Nanobody replacements against an Oleiphilus HPt domain-containing protein

The target is an HPt domain-containing protein from an unclassified Oleiphilus, and the sequence shown may be one domain of it. Its site is mostly helical and mixes hydrophobic side chains with uncharged polar ones.

Target sequence: MSDQTSESQCIDMDKLTETFMNNMDIVKQVLSSFKGSFVTFEEEFLNAQQQGDTELMSRLAHGLKGSAGNIRASSLSAKAADLQHKIDLGEAPGLLAEEVISGLAALICEIDAVTTG

Starting nanobody (VHH): QVQLQESGGGLVQAGGSLRLSCTASGRTDLIYAMGWFRQAPGKDREFVAAIEWSSGRTDNAGSVKGRFTISRDNAKNTVYLQMNSLKPEDTAVYYCAAAVMQLGPFNYVYVYWGQGTQVTVSS

Folding the sequences together gives this model.
Amino acid sequence: MSDQTSESQCIDMDKLTETFMNNMDIVKQVLSSFKGSFVTFEEEFLNAQQQGDTELMSRLAHGLKGSAGNIRASSLSAKAADLQHKIDLGEAPGLLAEEVISGLAALICEIDAVTTG
Amino acid sequence: QVQLQESGGGLVQAGGSLRLSCTASGRTDLIYAMGWFRQAPGKDREFVAAIEWSSGRTDNAGSVKGRFTISRDNAKNTVYLQMNSLKPEDTAVYYCAAAVMQLGPFNYVYVYWGQGTQVTVSS
Repeated sequence: MSDQTSESQCIDMDKLTETFMNNMDIVKQVLSSFKGSFVTFEEEFLNAQQQGDTELMSRLAHGLKGSAGNIRASSLSAKAADLQHKIDLGEAPGLLAEEVISGLAALICEIDAVTTG
Repeated sequence: QVQLQESGGGLVQAGGSLRLSCTASGRTDLIYAMGWFRQAPGKDREFVAAIEWSSGRTDNAGSVKGRFTISRDNAKNTVYLQMNSLKPEDTAVYYCAAAVMQLGPFNYVYVYWGQGTQVTVSS
């Protein structure tokens, strides 16, 4: 298989598989669980924003930060951390929310490719 | 790798008590939370209780609230399930599980499982 470093990659798959001793069944379970829990993130976040529920917005961003980091999606984890920080300062999420949501969608697509392929 | 070893199962009369233990070994630095699940014959596996490794926060299924208590001993890498006021419907194989990731409040990814220990509650 060709090296995937020439493609836009959300997950450091080498680190993720090493974490679980190259047990791909566990890796796929972790990725599938991530997808199941975050496929509704956009709807939940935008609803919280519409309601002015900044505490929920912060908790959603925090959850994404931690979970993305755990599956070695460090770019998305960092953007979620920046989003959480901005919300905690009382600032509007702005384009950063759109970047996080778009990055999550790309990550879910990558998970689908790994878990169904 | 995380290995989980359960103990403490057995036969007990209704109204009695039993304490299950689960000791984790190996890459215990991977563990975010520990949980107990159970499965009665012909039924789906159900959540019983969970404890976060670092914080010690706990959650119990409604069906066992007030009767079962989950706890941990960090020094021994062990979690316990104290089961009081046992009923015949608590009869099941009880599984210890270790979660490596949190996806929301008390919503964890359980990827390591013990072999299970039988609890039988007779009338």

Residues are numbered sequentially along each chain, not by an antibody scheme. All structures and outcomes here are computed predictions, and none has been measured.

At the start, the binder works mainly through its third complementarity-determining loop, CDR3. Val100 rests on target Phe20, Met101 on target Phe34, Ser67, Asn70 and Ile71, Leu103 on target Ser33 and Ser37, Val109 on target Val30 and Ser33, and Val111 on target Ile26. Gln102 makes a backbone hydrogen bond to target Ser67, Asn107 hydrogen-bonds to target Ser37, and framework Gln1 touches target Met21. Every replacement is in the binder, and each mutant is built on and compared with the working design, the best so far.

What does Met101Phe/Asn107Asp/Val109Leu, all in CDR3, do to the starting design? The modelled interface deteriorates, and the mutant cannot be placed reliably. A rigid ring replaces the flexible methionine, a charge replaces the amide bonded to target Ser37, and a longer side chain replaces the valine beside target Val30. Any of these could be responsible.

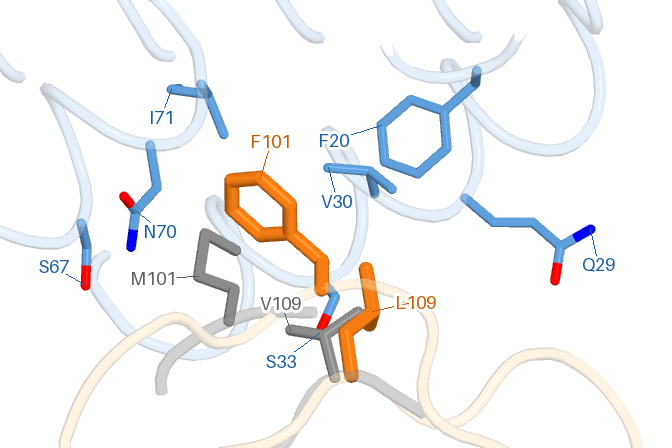
Met101Phe/Val109Leu, with old side chains in gray, new ones in orange and target residues, including Phe20, Val30, Ser33 and Asn70, in blue. Throughout, dashed lines are the polar contacts of just the one model drawn; some don't hold up in repeat predictions, and the text doesn't count them.

How does Tyr112Met, at the end of CDR3, fare? The modelled interface improves, and this mutant becomes the working design. The tyrosine only grazes target Phe20 and Ile26, and methionine makes no steady contact, so the benefit may come from the loop settling differently. Val100 gains target Ile26, the backbone hydrogen bond of Gln102 moves from target Ser67 to Asn70, and Leu103 gains one to target Ser67. Meanwhile Gln1 leaves target Met21, and Leu103 leaves target Ser37.

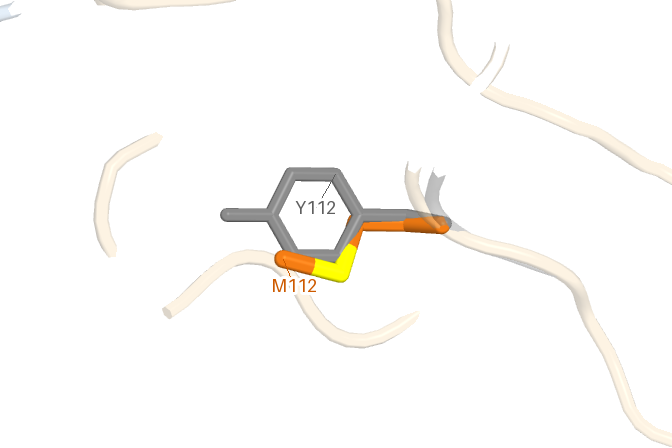
Tyr112Met, with the old binder laid onto the new pose and no target residue near enough to draw.

What follows from Val109Gln in CDR3? The modelled interface deteriorates sharply. Valine sits against target Val30 and Ser33, whereas the glutamine mutant finds no dependable pose. A long polar side chain is probably a poor partner for the target's valine.

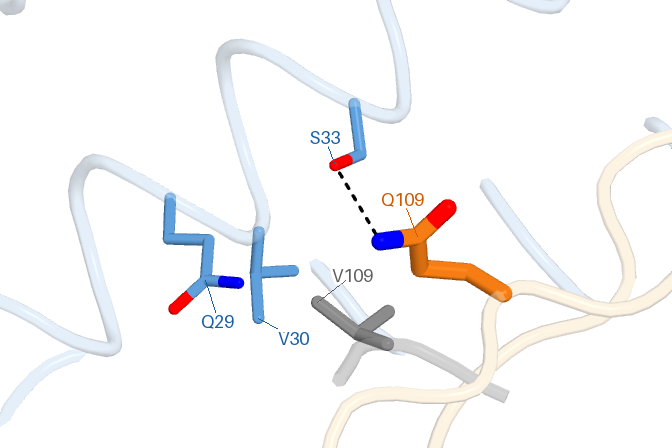
Val109Gln beside target Gln29, Val30 and Ser33.

What is the effect of Leu30Gly in CDR1? The modelled interface deteriorates. Binder Leu30 lies against target Phe20 and Met21, and without it the binder's placement is uncertain. Glycine removes the hydrophobic side chain and may also loosen the loop.

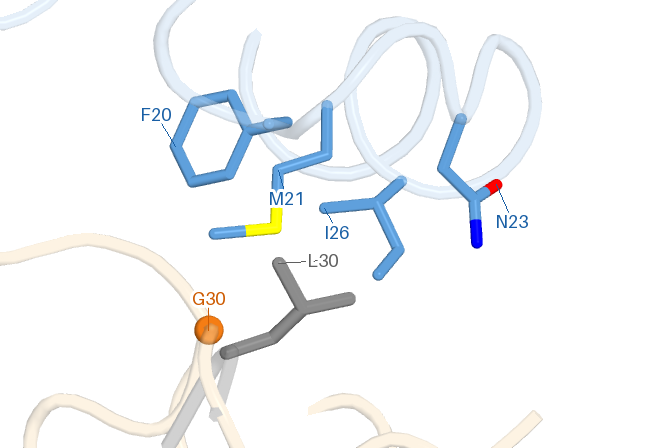
Leu30Gly laid onto the earlier pose, near target Phe20, Met21 and Ile26.

How does Leu30Ile/Gly104Tyr/Val109Glu compare with the working design? The modelled interface deteriorates greatly, leaving no trustworthy pose. Isoleucine reshapes the side chain that met target Phe20 and Met21, tyrosine adds bulk where glycine skimmed target Ser67, and glutamate brings charge to the position facing target Val30. That charge is a plausible cause, given the glutamine result, but it is not isolated here.

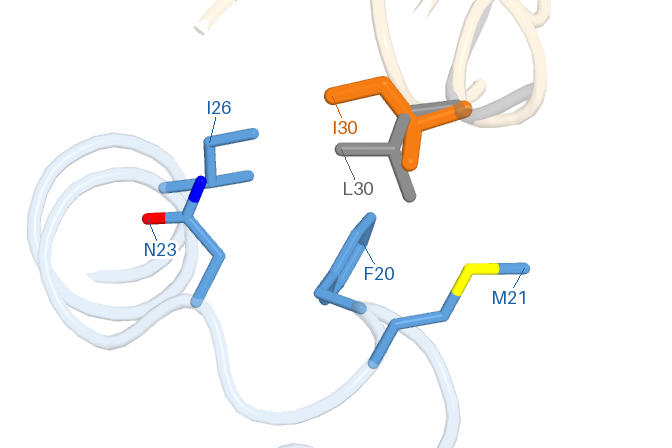
Leu30Ile superimposed on the earlier pose, with target Phe20, Met21 and Asn23.

What happens with Asp29Glu/Leu30Glu/Leu103Thr? There is a large deterioration in the modelled interface, and the new contacts cannot be assigned. In the working design, binder Asp29 touches target Met21, binder Leu30 covers target Phe20 and Met21, and Leu103 meets target Ser33, Phe34 and Ser67. Trading both leucines for polar residues likely sacrifices hydrophobic packing, though each replacement's share is unknown.

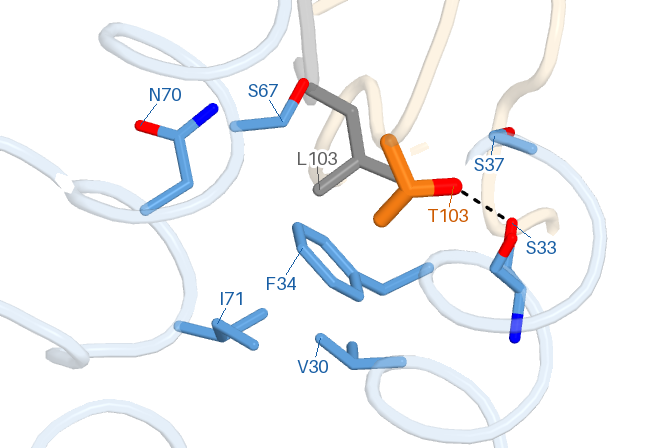
Leu103Thr among target Ser33, Phe34, Ser67 and Ile71.

Where does Val100Trp/Gly104Ser/Val109Trp, all in CDR3, lead? The modelled interface deteriorates severely. Val100 fits against target Phe20 and Ile26, Val109 against target Val30 and Ser33, and Gly104 just reaches target Ser67. The mutant has no settled pose. Tryptophans may be too big for the spaces the valines fill, although the serine could contribute too.

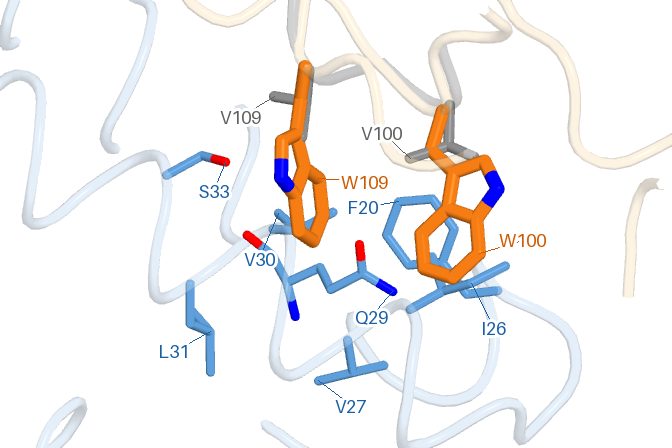
Val100Trp/Val109Trp laid onto the earlier pose, with target Phe20, Ile26, Val30 and Ser33.

What comes of Val100Asn/Gln102Tyr/Val111Ala in CDR3? The modelled interface deteriorates markedly, with no reliable placement. Asparagine puts an amide where valine met target Phe20 and Ile26, tyrosine enlarges the residue whose backbone bonded to target Asn70, and alanine shortens the side chain that lay on target Gln29. Their effects cannot be separated.

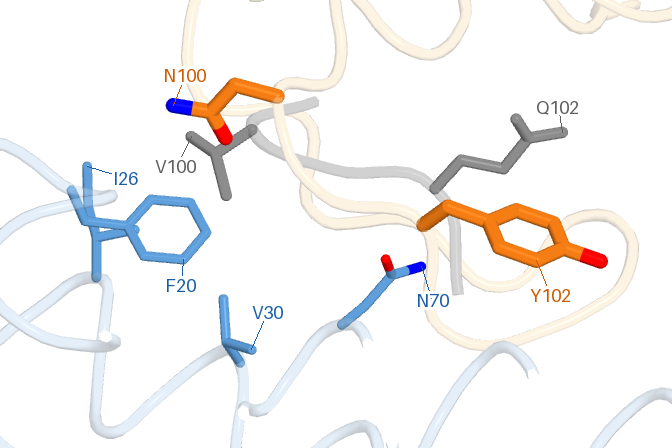
Val100Asn/Gln102Tyr with target Phe20, Ile26, Val30 and Asn70.

How does the design respond to Val109Thr? The modelled interface deteriorates, and the pose becomes doubtful. Threonine keeps valine's branched shape but swaps a methyl group for a hydroxyl. The loss is milder than with glutamine, suggesting that the spot by target Val30 and Ser33 favors both compactness and a nonpolar surface.

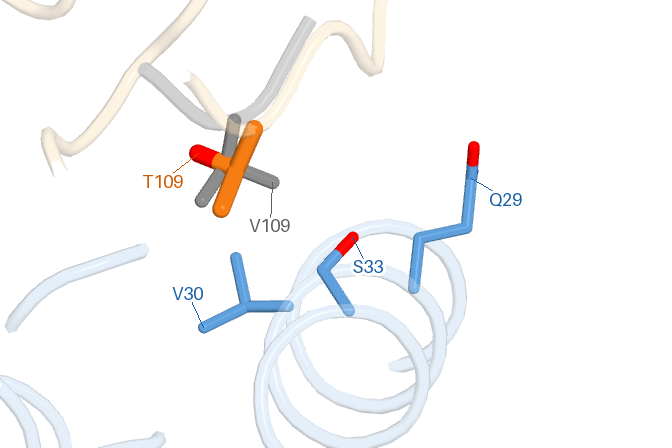
Val109Thr next to target Gln29, Val30 and Ser33.

What does Val109Lys do? It makes the modelled interface deteriorate steeply. No credible pose replaces the one in which valine meets target Val30 and Ser33. Lysine's length and the cost of shielding its charge from water are both likely obstacles.

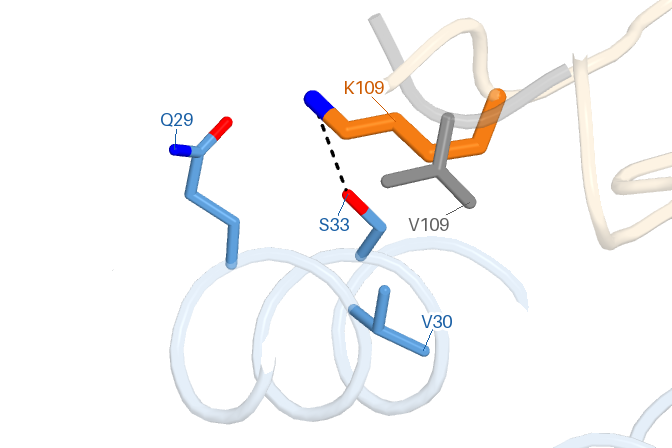
Val109Lys alongside target Gln29, Val30 and Ser33.

How does Met101Val in CDR3 turn out? The modelled interface deteriorates greatly. In the working design Met101 reaches target Phe20, Val30 and Asn70, while the mutant's position is unresolved. Valine is also hydrophobic, so methionine's reach and flexibility appear to matter.

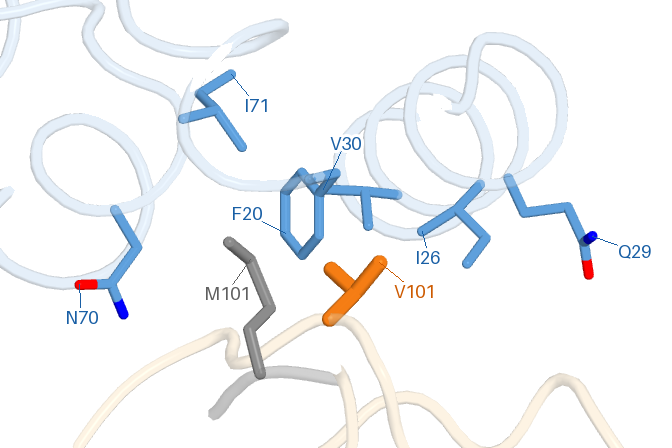
Met101Val laid onto the earlier pose, among target Phe20, Val30 and Asn70.

What is the result of Met101Glu? The deterioration of the modelled interface is large, and no firm pose emerges. Glutamate has much of methionine's length but would put a carboxylate beside target Phe20 and Val30. Together with the valine result, this suggests a need for both length and nonpolar character.

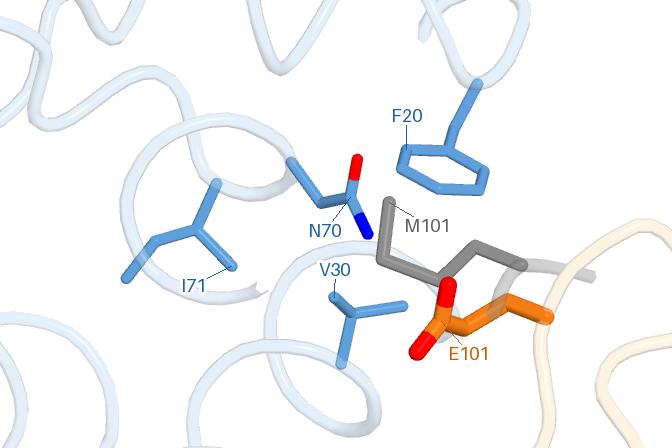
Met101Glu with target Phe20, Val30, Asn70 and Ile71.

How does Leu103Ile in CDR3 compare? The modelled interface is about unchanged, and the working design keeps leucine. Isoleucine retains packing against target Phe34 and Ser67, without leucine's contact with target Ser33 or its backbone hydrogen bonding to target Ser67. Val100 also loses target Ile26. A similarly sized hydrophobic group against target Phe34 seems enough to hold the result level.

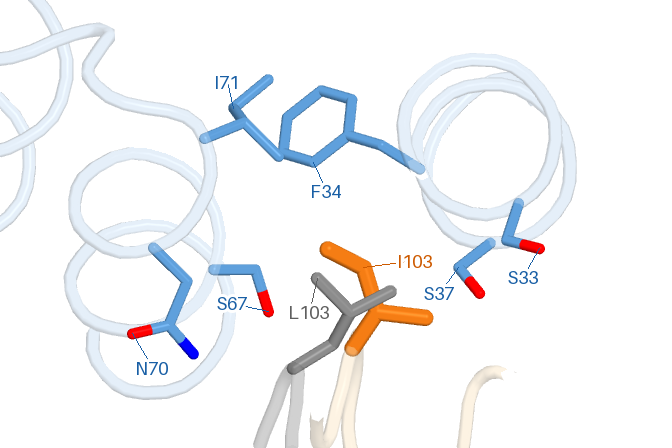
Leu103Ile near target Ser33, Phe34 and Ser67.

What follows from Arg27Met/Leu103Tyr/Asn107Ala, spanning CDR1 and CDR3? The modelled interface deteriorates sharply, and the binder cannot be located with confidence. Methionine replaces the arginine lying on target Met21, tyrosine brings a hydroxyl-bearing ring to the position facing target Phe34, and alanine removes the amide bonded to target Ser37. No single replacement can be blamed.

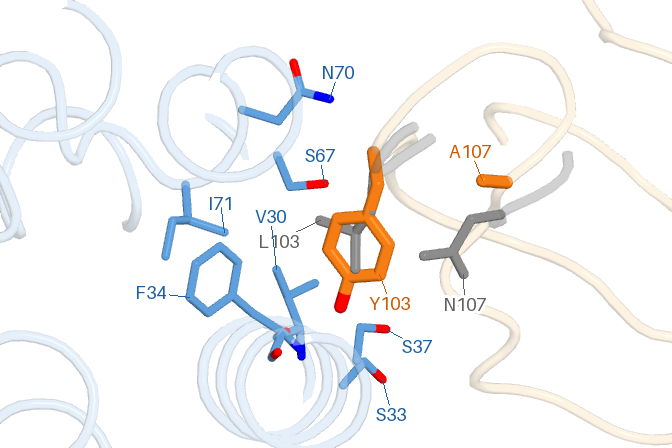
Leu103Tyr/Asn107Ala laid onto the earlier pose, with target Phe34, Ser37 and Ser67.

What is the effect of Val100Thr? The modelled interface deteriorates severely. Valine lies against target Phe20 and Ile26, and the threonine mutant lacks a dependable pose. Since the two side chains are nearly the same shape, a hydroxyl at this hydrophobic patch is the likely problem.

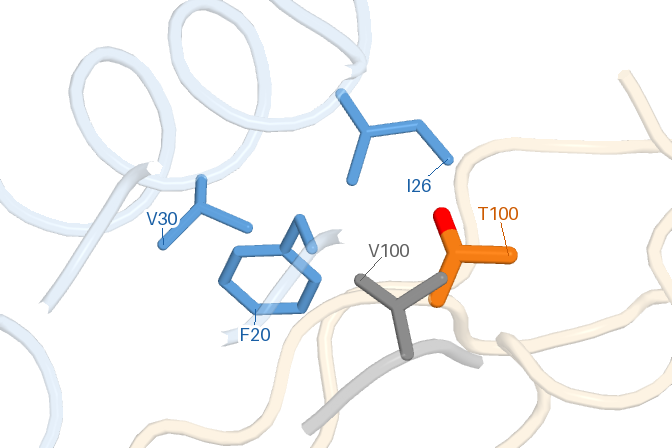
Val100Thr superimposed on the earlier pose, beside target Phe20, Ile26 and Val30.

What happens with Leu103Phe? The modelled interface improves greatly, and Phe103 joins Met112 in the working design. Phenylalanine keeps leucine's packing against target Ser33, Phe34 and Ser67 and extends to target Phe38 and Ile71. The ring probably fills a hydrophobic pocket more completely, outweighing the loss of backbone hydrogen bonding to target Ser67 and of Val100's contact with target Ile26.

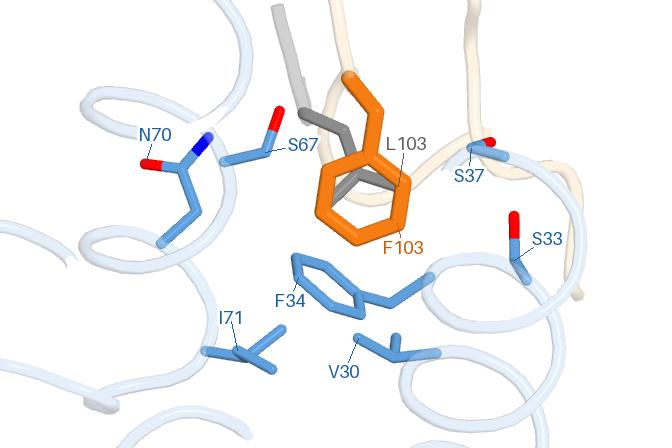
Leu103Phe among target Ser33, Phe34, Ser67 and Ile71.

How does Gln102Met in CDR3 fare? The modelled interface deteriorates. Gln102 makes a backbone hydrogen bond to target Asn70, whereas methionine only brushes that residue. Methionine has the same backbone atoms, so the effect may be indirect, through the loop's shape or its exposure to water.

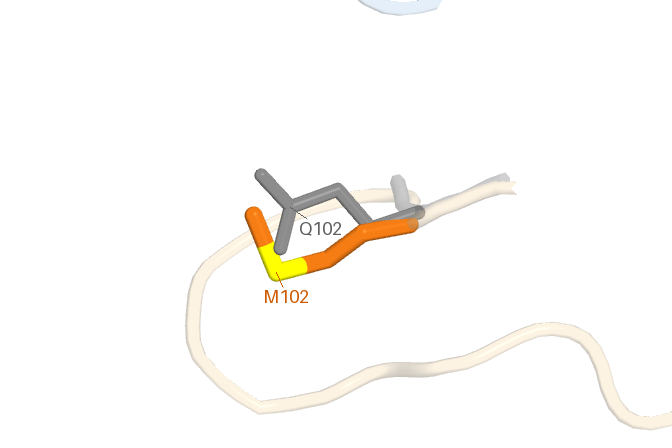
Gln102Met, with no target residue near enough to draw.

What comes of Arg27Val/Gln102Ser/Met112Val? The modelled interface improves, and all three replacements enter the working design. Binder Val27 touches target Met21 as arginine did. Ser102 loses the backbone bond and only grazes target Asn70, and Val112 lacks the contact with target Ile26 that Met112 has by this stage. These contacts do not explain the gain, but they show that the bond to target Asn70 is dispensable in this combination.

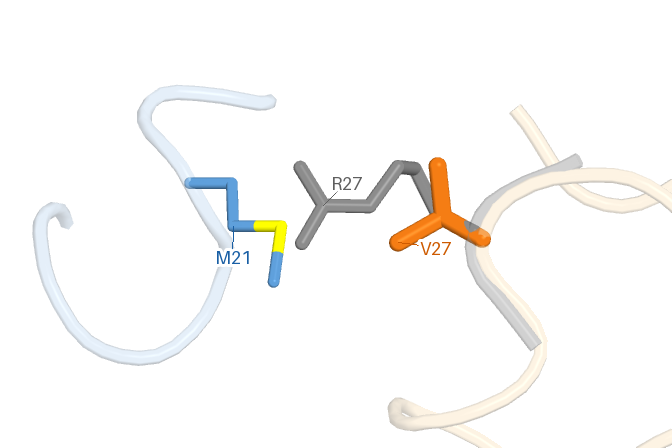
Arg27Val beside target Met21.

What does Ala99Ser/Phe103Ile/Val109Leu, all in CDR3, do? The modelled interface deteriorates greatly, with no reliable pose. Ala99 has no steady target contact, but Phe103 touches target Val30, Ser33, Phe34, Phe38, Ser67 and Ile71. Losing the ring is a likely cause, since isoleucine alone merely matches leucine there. The new serine, or the larger leucine beside target Val30, may also contribute.

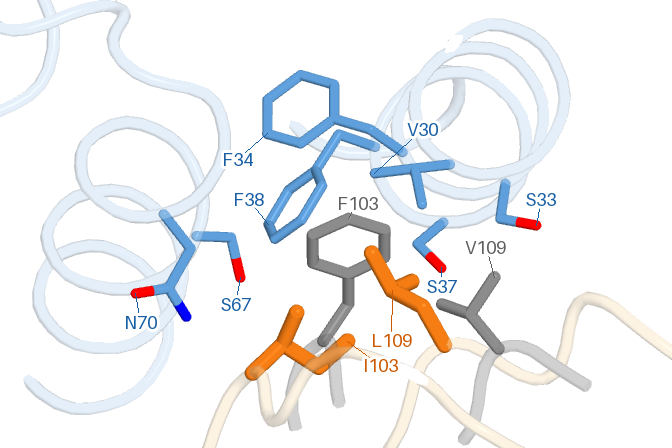
Phe103Ile/Val109Leu with target Val30, Ser33, Phe34, Phe38 and Ser67.

The best design overall carries Arg27Val/Gln102Ser/Leu103Phe/Tyr112Val. Its modelled interface is greatly improved over the start and is predicted with confidence.

Final sequence: QVQLQESGGGLVQAGGSLRLSCTASGVTDLIYAMGWFRQAPGKDREFVAAIEWSSGRTDNAGSVKGRFTISRDNAKNTVYLQMNSLKPEDTAVYYCAAAVMSFGPFNYVYVVWGQGTQVTVSS

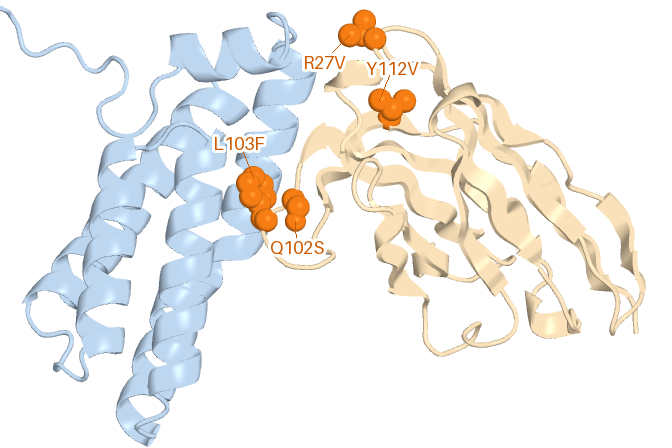
The whole final complex, with the target in pale blue, the binder in pale orange and side chains that differ from the start as orange spheres.

Against this target, the predictions favor a CDR3 that presents well-sized hydrophobic side chains to the helices. The clearest gain comes from phenylalanine at binder position 103, reaching target Phe34, Phe38 and Ile71. Position 101 favors long, flexible methionine across target Phe20, Val30 and Asn70. Compact valines suit position 100, on target Phe20, and position 109, on target Val30 and Ser33.

Around this core, the best design keeps Asn107 bonded to target Ser37, Val111 against target Ile26 and Gln29, and binder Val27 on target Met21, though none of these positions is tested alone. Leucine is preferred to glycine at binder position 30, even though it is not among the final contacts. Positions 102 and 112 need no firm contact of their own.

The predictions argue against polar or charged side chains at binder positions 100, 101 and 109, even one as conservative as threonine for valine, and against shortening Met101 or giving up the ring of Phe103. Bulkier residues at 100 and 109 and tyrosine at 103 also look unfavorable, but that evidence comes only from mutants with several replacements.